# How a nanobody sits on a LuxR family regulator

The starting design is a nanobody that lies across a helix and a neighbouring strand of its target, a LuxR family transcriptional regulator from Pseudomonadota. All structures and binding effects here are computed, and only experiments could confirm them.

Target sequence: MDRKRELKQQYKDTPRLMGVYRVVNKTTGRSLVEVGRDVNARLNRHLTELRFGKHPNRQLQADWNLLGAEAFDFELIEALKPLDKPDYDPEEDLELLLAMTLERSEFDKERLYNR

Starting nanobody: EVQLVESGGGLVQPGGSLRLSCAASGRTLSDRAMAWYRQAPGKGRELVAGISSDGSTNYADSVKGRFTISRDNAKNTLYLQMNSLRPEDTAVYYCAASQSSAWEPNLYRENWVLYWGQGTLVTVSS

Structure prediction before any mutation:
């Protein structure tokens, strides 16, 4: 119930959304899965790089060029809610969240653009 | 390929209502966030309302309580019910489908729009 309202407030007034996200090839299920302290900025960068043909992941760029933009989606997998304290460093929590996410079966090595 | 076709615009008096429709063809868009934008003469295009694939909605402050966005995935159609119309609502209204399934990441940024409709004119005038 309040999650939708909470997300809207975070979007407008608060620090950047953190968490695990992916760029997914919906034709194959193959994904680039990453964490970030600013998910929106990271996804904007991925979209821009793919549209301009300059994405550093050459296989992802090749699939984008072959299949077209409509074959891909950009998704937040899970938000990390930071601890409410002034010196909180989310790095370890983000790394743990990524590791747990990558254990899911849809993220076999053959289904990842990650290295 | 994919087309978005708006309908339902027209001339209406202040206080009146209109219902806009946006029929999508070429593929099912139920997995995409969709939105209505509008552009008044001499102004930039602005977000009016958005709806994500999970059904959550967002509205520009200027239309909250007066406009309702909805979608019918079985008909591949997006709707905008516009009540209590004002002269400042006069604009060309555009249907849009996002690159993203969720509205939150970048719904307010036009560079995330994958498909645009051609637009339908709404004129609110006494």
């Amino acid at each position: 119930m309040d999650r939708k309202r909470e997300l809207k407030q975070q979007y407008k007034d608060t620090p950047r959304l953190m968490g695990v996200y992916r760029v997914v090839n919906k034709t194959t299920g193959r994904s680039l899965v990453e964490v970030g302290r600013d998910v929106n900025a990271r996804l904007n960068r991925h979209l821009t790089e793919l549209r301009f043909g300059k994405h550093p992941n050459r296989q992802l760029q090749a699939d984008w060029n072959l299949l077209g933009a409509e074959a891909f989606d950009f998704e937040l997998i899970e938000a990390l809610k930071p601890l409410d304290k002034p010196d909180y460093d989310p790095e370890e929590d983000l790394e743990l969240l990524l590791a747990m996410t990558l254990e899911r079966s849809e993220f076999d090595k053959e289904r990842l653009y990650n290295r | 390929e994919v087309q978005l076709v708006e309908s339902g615009g027209g001339l209406v008096q202040p206080g009146g209502s209109l219902r806009l429709s946006c029929a999508a063809s070429g593929r099912t868009l139920s997995d995409r966030a969709m939105a209505w934008y509008r552009q008044a003469p001499g102004k930039g295009r602005e977000l009016v309302a958005g709806i994500s694939s999970d059904g959550s909605t967002n509205y520009a402050d200027s239309v909250k309580g007066r406009f309702t966005i909805s979608r019918d995935n079985a008909k591949n159609t997006l709707y905008l019910q516009m009540n209590s119309l004002r002269p400042e609502d006069t604009a060309v209204y555009y249907c849009a489908a996002s690159q993203s399934s969720a509205w939150e990441p970048n719904l307010y940024r036009e560079n995330w729009v994958l498909y645009w409709g051609q637009g339908t004119l709404v004129t609110v005038s006494s």

Numbering is sequential along each chain, with no antibody scheme. The nanobody's third binding loop, CDR3, makes most of the contacts: its Gln99, Ser100 and Ser101 hydrogen-bond to the target strand spanning Phe72 to Phe74, while its Trp112 rests against the helix. From CDR1, Asp31 and Arg32 reach toward target Lys26 and Glu70. Each design below adds mutations to the best nanobody so far, called the template.

## CDR3 between helix and strand

What does p.Trp112Phe do? The tryptophan lies against target Leu43, Asn44, Leu47 and Phe74, and hydrogen-bonds to Asn44. The swap is predicted to diminish binding, so the template stays. No reliable pose emerges, though in this loop context the smaller ring or missing hydrogen bond donor may matter.

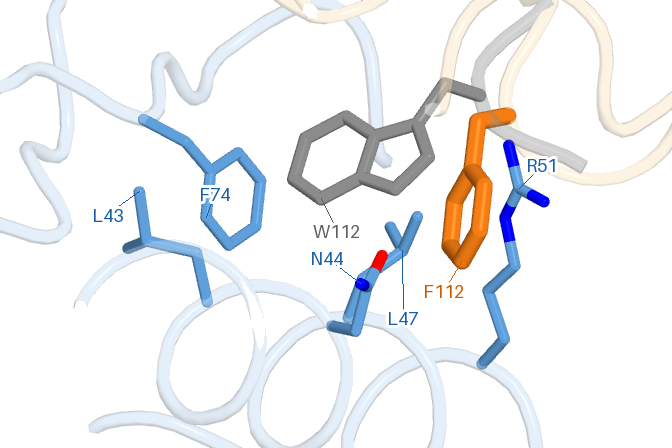
The p.Trp112Phe variant is laid onto the template's pose, with the old side chain gray, the new one orange, and target Leu43, Asn44, Leu47, Arg51 and Phe74 blue. Here and below, any dashes link polar atoms that lie close in one sampled model; the text goes by what most predictions agree on, which may be fewer bonds.

How does p.Ser100Asn fare? The serine hydrogen-bonds to the backbone of target Phe74. Asparagine is predicted to boost binding, and it enters the template. It keeps that bond and also leans on Phe74, which may explain the gain. The pose shifts too, with nanobody Arg32 settling against target Glu70 and losing its bond to the Phe72 backbone.

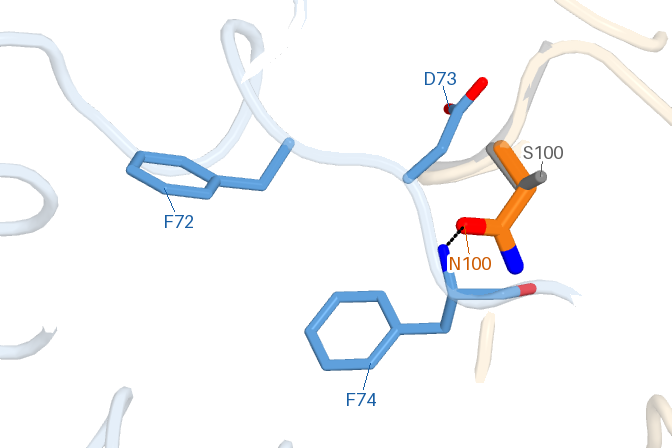
Target Phe72, Asp73 and Phe74 flank p.Ser100Asn, with the old nanobody laid onto the new pose.

What about p.Arg109Asn, where the arginine has no lasting contact with the target? This mutation is predicted to boost binding and is carried forward. Asn109 only grazes target Asn44, while nanobody Asn111 loses its bond to that residue and Tyr115 stops resting on target Glu70. These contacts do not explain the gain.

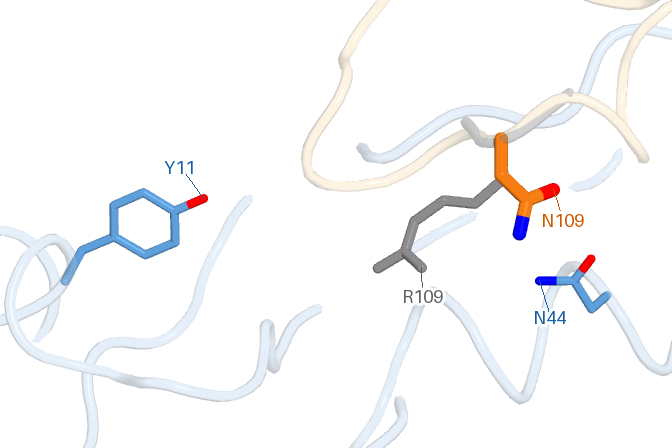
The p.Arg109Asn site appears with target Tyr11 and Asn44.

What happens with p.Gln99Leu? The glutamine hydrogen-bonds to the backbone of target Ala69 and Phe72 and touches Phe74. Leucine is predicted to diminish binding sharply and is set aside. The complex cannot be modelled with confidence, probably because a hydrocarbon side chain cannot replace the amide's hydrogen bonds.

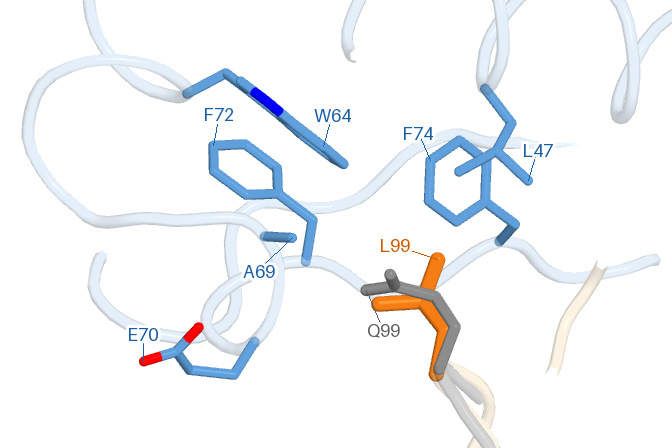
Overlaid on the template's pose, p.Gln99Leu is shown near target Ala69, Phe72 and Phe74.

## CDR1 and the strand edge

How do p.Arg32Tyr, p.Asn100Phe and p.Ser101Lys act together? Arg32 touches target Glu70 and bonds to its backbone, Asn100 does likewise with target Phe74, and Ser101 bonds to target Asp73. The trio is predicted to diminish binding greatly, leaving the template unchanged. There is no dependable pose. Several polar contacts are put at risk at once, so this design alone cannot assign blame.

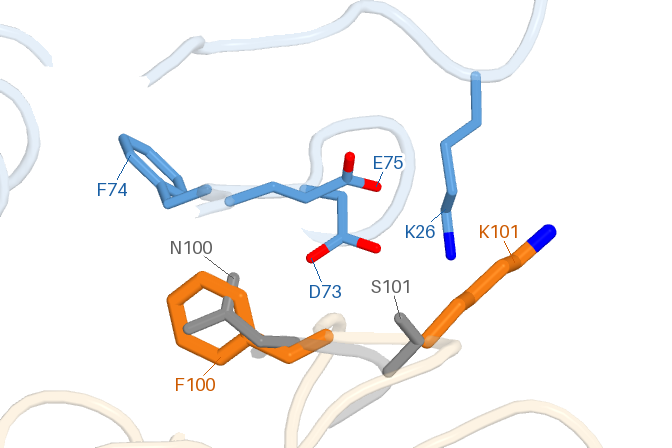
On the template's pose, p.Asn100Phe and p.Ser101Lys appear with target Lys26, Asp73, Phe74 and Glu75.

What follows from pairing p.Asp31Ser with p.Tyr108His? Asp31 forms a salt bridge with target Lys26, and Tyr108 bonds to the backbone of target Phe74. The pair is predicted to diminish binding and is dropped. His108 keeps the backbone bond, but Ser31 finds no stable partner, and nanobody Trp112 loses its bond to target Asn44. The missing charge pair is a plausible cause, though neither mutation is tested alone.

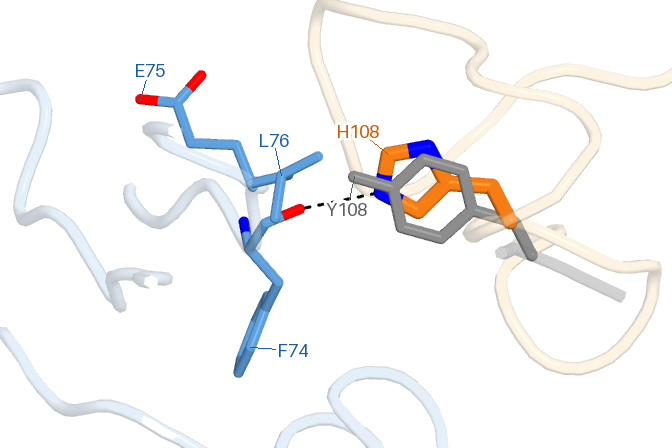
Target Phe74, Glu75 and Leu76 are drawn around p.Tyr108His.

And p.Arg32Tyr by itself? Besides engaging target Glu70, the arginine sits near target Lys26, another positive charge. Replacing it is predicted to diminish binding steeply, so arginine stays. With no trustworthy pose, the inference is that its reach to the Glu70 backbone outweighs any repulsion. This mutation alone could account for the earlier trio's result.

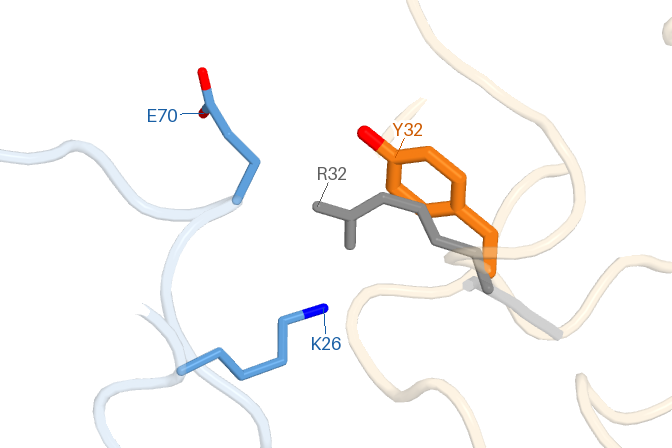
Here p.Arg32Tyr is superimposed on the template's pose beside target Lys26 and Glu70.

## Around target Leu47 and Phe74

What comes of combining p.Gln99Arg and p.Trp112Leu? Both original residues touch target Phe74, with Gln99 also bonding to the target backbone and Trp112 covering the helix. This design is predicted to diminish binding severely and is not kept. Its placement is uncertain. Arginine may be too long for glutamine's site, and leucine too small to replace an aromatic ring.

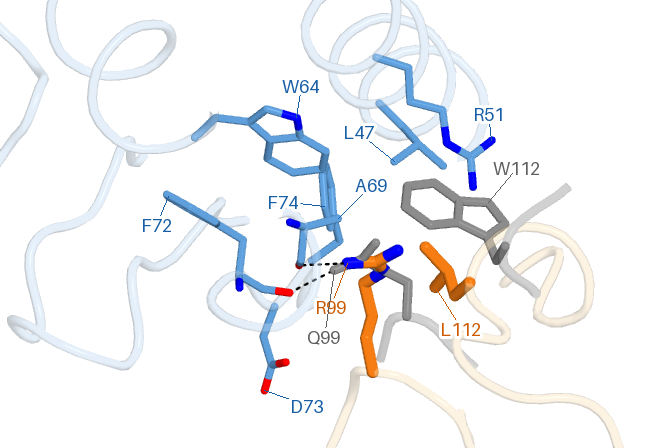
The view shows p.Gln99Arg and p.Trp112Leu among target Leu47, Arg51, Ala69, Phe72 and Phe74.

Where do p.Asp31Glu, p.Asn100Leu and p.Asn106His lead? Asp31 pairs with target Lys26, Asn100 engages target Phe74, and Asn106 brushes target Asn40. Together the mutations are predicted to diminish binding strongly, and the template holds. No clear pose results. Leucine's inability to form a side-chain hydrogen bond makes it a suspect, but the effects cannot be separated.

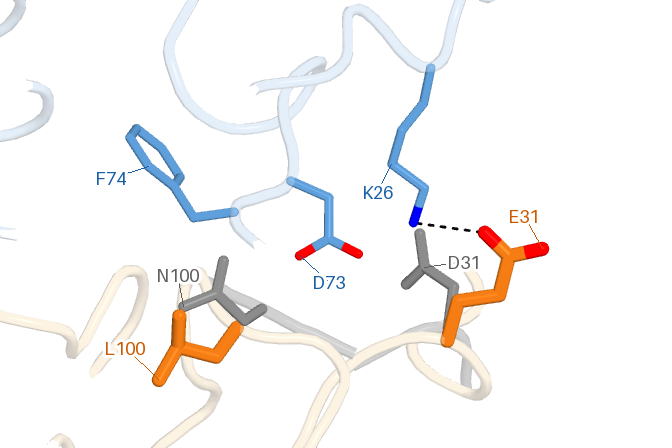
Target Lys26, Asp73 and Phe74 accompany p.Asn100Leu and p.Asp31Glu.

Does p.Val113Asp matter, given that the valine makes no consistent target contact? It is predicted to diminish binding by a wide margin, so valine remains. The model finds no convincing arrangement, and the contacts offer no explanation. Perhaps a charge here disturbs how CDR3 folds.

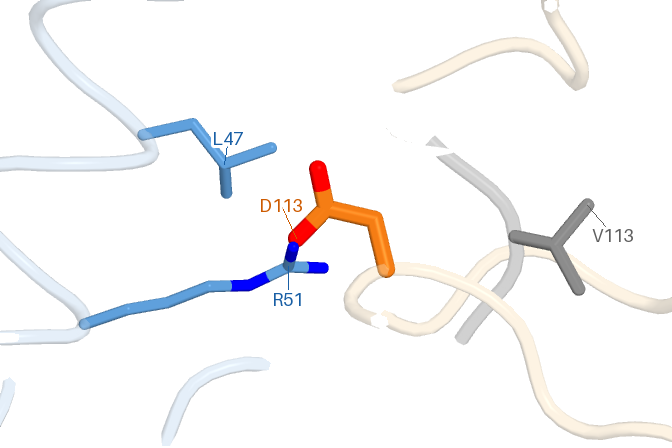
Placed on the template's pose, p.Val113Asp is seen with target Leu47 and Arg51.

What is the effect of p.Arg27Lys, p.Gln99Asp and p.Trp112Ser? Arg27 skims target Glu70, Gln99 bonds to target Ala69 and Phe72, and Trp112 covers the patch around target Leu47. The set is predicted to diminish binding heavily and is discarded. The pose is unresolved. Aspartate lacks glutamine's reach and donor group, and serine offers little hydrophobic surface, so either could contribute.

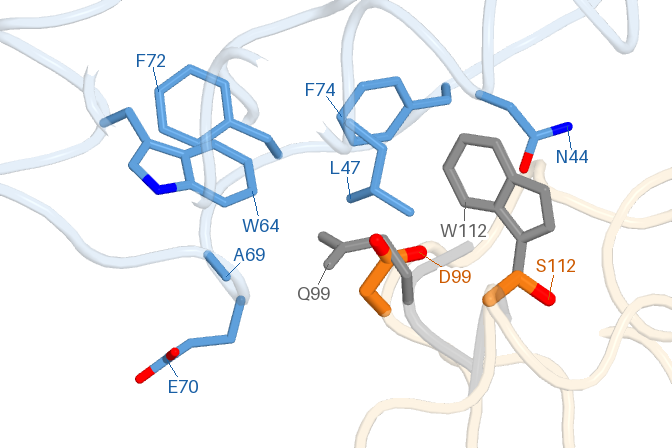
An overlay on the template's pose shows p.Gln99Asp and p.Trp112Ser with target Asn44, Leu47, Ala69, Phe72 and Phe74.

How does p.Asn109Gln behave alongside p.Trp112Phe? Asn109 lightly contacts target Asn44, while Trp112 bonds to that residue and lies against it and target Leu43, Leu47 and Phe74. The combination is predicted to boost binding and becomes the template.

Phe112 rests on target Leu47 and Phe74, and Gln109 has no regular partner. Nanobody Tyr108 and Asn111 gain hydrogen bonds to target Asn40 and Asn44, respectively, while other contacts lapse, including the nanobody's Asp31 salt bridge. Since phenylalanine fares worse in the starting design, its value seems to depend on the surrounding loop.

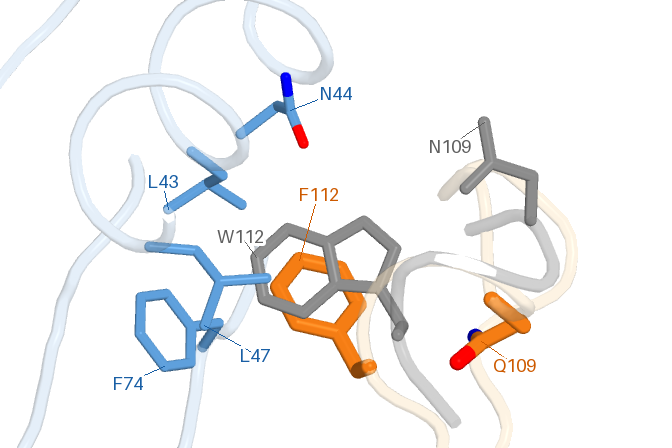
Both p.Trp112Phe and p.Asn109Gln are pictured with target Leu43, Asn44, Leu47 and Phe74.

What do p.Phe112Leu, p.Leu114Tyr and p.Tyr115Phe bring? Phe112 contacts target Leu47 and Phe74, Leu114 touches target Glu70, and Tyr115 hydrogen-bonds to that glutamate. They are predicted to diminish binding sharply, and none is retained. Without a credible pose, the lost ring at nanobody position 112 and the lost hydroxyl at 115 are only candidate causes.

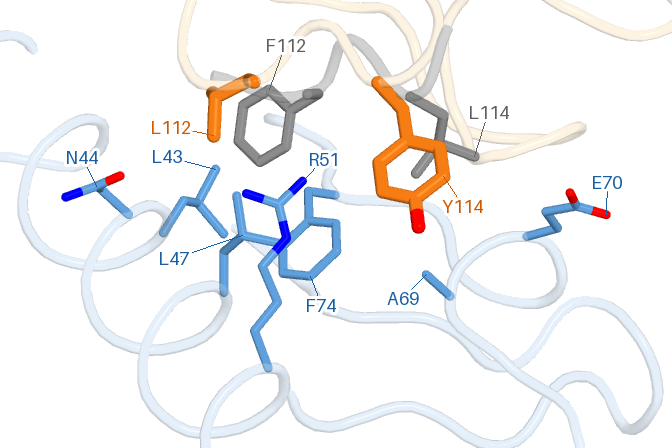
Set onto the template's pose, p.Phe112Leu and p.Leu114Tyr appear with target Leu47, Glu70 and Phe74.

What if p.Gln99Arg, p.Asn106Leu and p.Phe112Leu come together? Gln99 and Phe112 both meet target Phe74, while Asn106 now touches target Leu17 and bonds through its backbone to target Asn40. The design is predicted to diminish binding greatly, so the template stands. It has no well-defined pose, like the earlier design with Arg99 and Leu112, which suggests that one or both fit poorly.

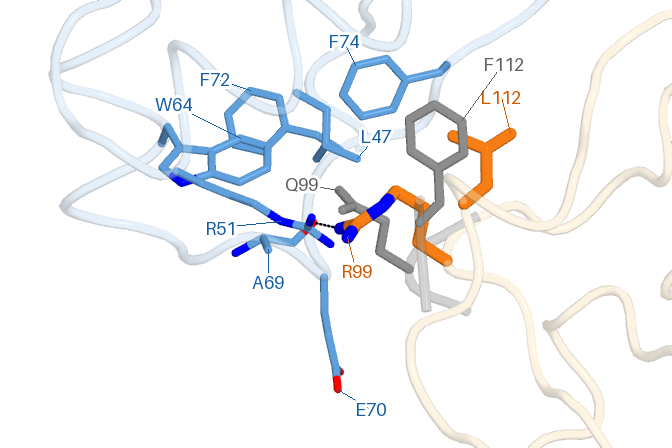
Target Leu47, Trp64, Ala69, Phe72 and Phe74 surround p.Gln99Arg and p.Phe112Leu.

## From the strand to the middle of CDR3

What does the reversion p.Asn100Ser do? The asparagine leans on target Phe74 and bonds to its backbone. Serine is predicted to diminish binding, so this design is passed over. The bond survives but the packing goes, supporting the idea that asparagine's extra contact helps. Gains elsewhere, including nanobody Asp31's restored salt bridge, apparently do not compensate.

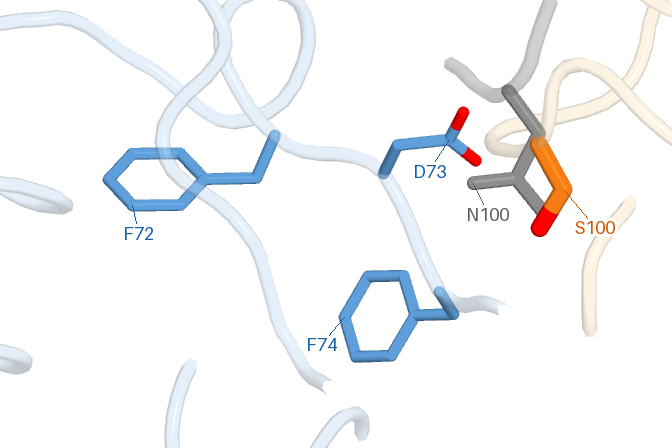
The p.Asn100Ser site is drawn beside target Phe72, Asp73 and Phe74.

How does p.Asn100Ser fare with p.Pro105Ile and p.Gln109Asn? Asn100 engages target Phe74, whereas neither Pro105 nor Gln109 keeps a target contact. The three are predicted to boost binding, and all pass into the template.

In a shifted pose, Ile105 meets target Leu43, Asn109 hydrogen-bonds to target Asn44, and Ser100 holds the backbone bond. Nanobody Asp31 again pairs with target Lys26, although nanobody Arg27 loses a salt bridge to target Glu70. Because serine alone is unfavorable, the gain likely involves one or both new helix contacts, which match hydrophobic with hydrophobic and amide with amide.

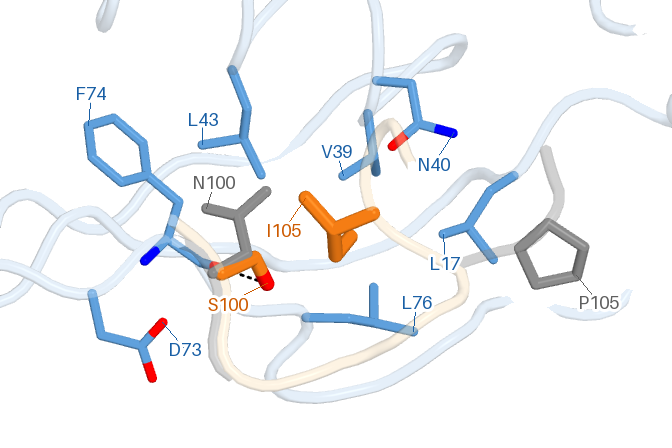
With the old nanobody laid onto the new pose, p.Asn100Ser and p.Pro105Ile are shown with target Val39, Asn40, Leu43 and Phe74.

What changes with p.Tyr108Leu? The tyrosine now lies against target Tyr11. Leucine is predicted to diminish binding strongly and is not adopted. It still touches Tyr11, but nanobody Glu104 and Asn106 lose their hydrogen bonds to target Asn40. The tyrosine may help hold this stretch of loop in position.

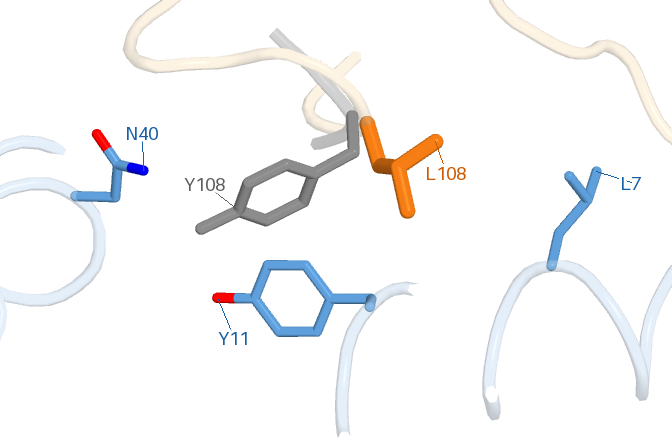
Target Leu7, Tyr11 and Asn40 frame p.Tyr108Leu.

## The interface as a whole

The best design differs from the start by p.Pro105Ile, p.Arg109Asn and p.Trp112Phe. Together they are predicted to boost binding greatly, and the interface is modelled with confidence.

Best nanobody: EVQLVESGGGLVQPGGSLRLSCAASGRTLSDRAMAWYRQAPGKGRELVAGISSDGSTNYADSVKGRFTISRDNAKNTLYLQMNSLRPEDTAVYYCAASQSSAWEINLYNENFVLYWGQGTLVTVSS

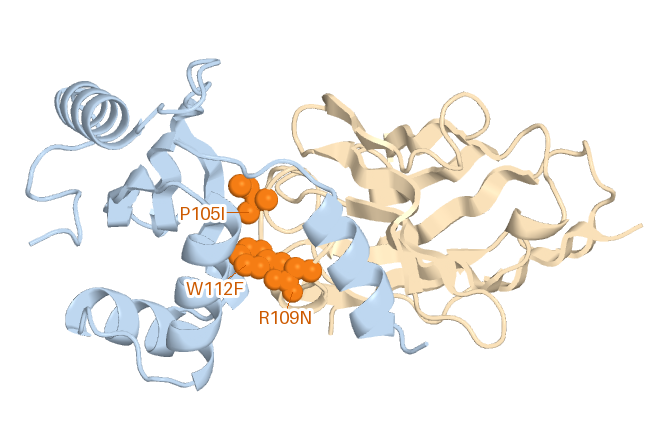
The whole complex shows the target in pale blue and the nanobody in pale orange, with side chains that differ from the start as orange spheres.

Along the target's strand and the residues just before it, the predictions favor hydrogen-bonding partners: nanobody Gln99, Arg32 and a small polar residue at 100, supported by Ser101 and Tyr115. Nanobody Asp31 complements target Lys26, though that bridge is not present in every improved design.

Against the helix, they favor an aromatic ring at nanobody position 112, with the loop context apparently deciding between phenylalanine and tryptophan. The best design also sets hydrophobic Ile105 against target Leu43, the Asn109 amide against target Asn44, and aromatic Tyr108 against target Tyr11.

The nanobody substitutions most clearly worth avoiding are leucine at 99 or 108, tyrosine at 32 and aspartate at 113, each predicted to diminish binding sharply on its own. Charged residues at 99, large hydrophobic ones at 100 and nonaromatic ones at 112 also look unfavorable, although they appear only alongside other mutations.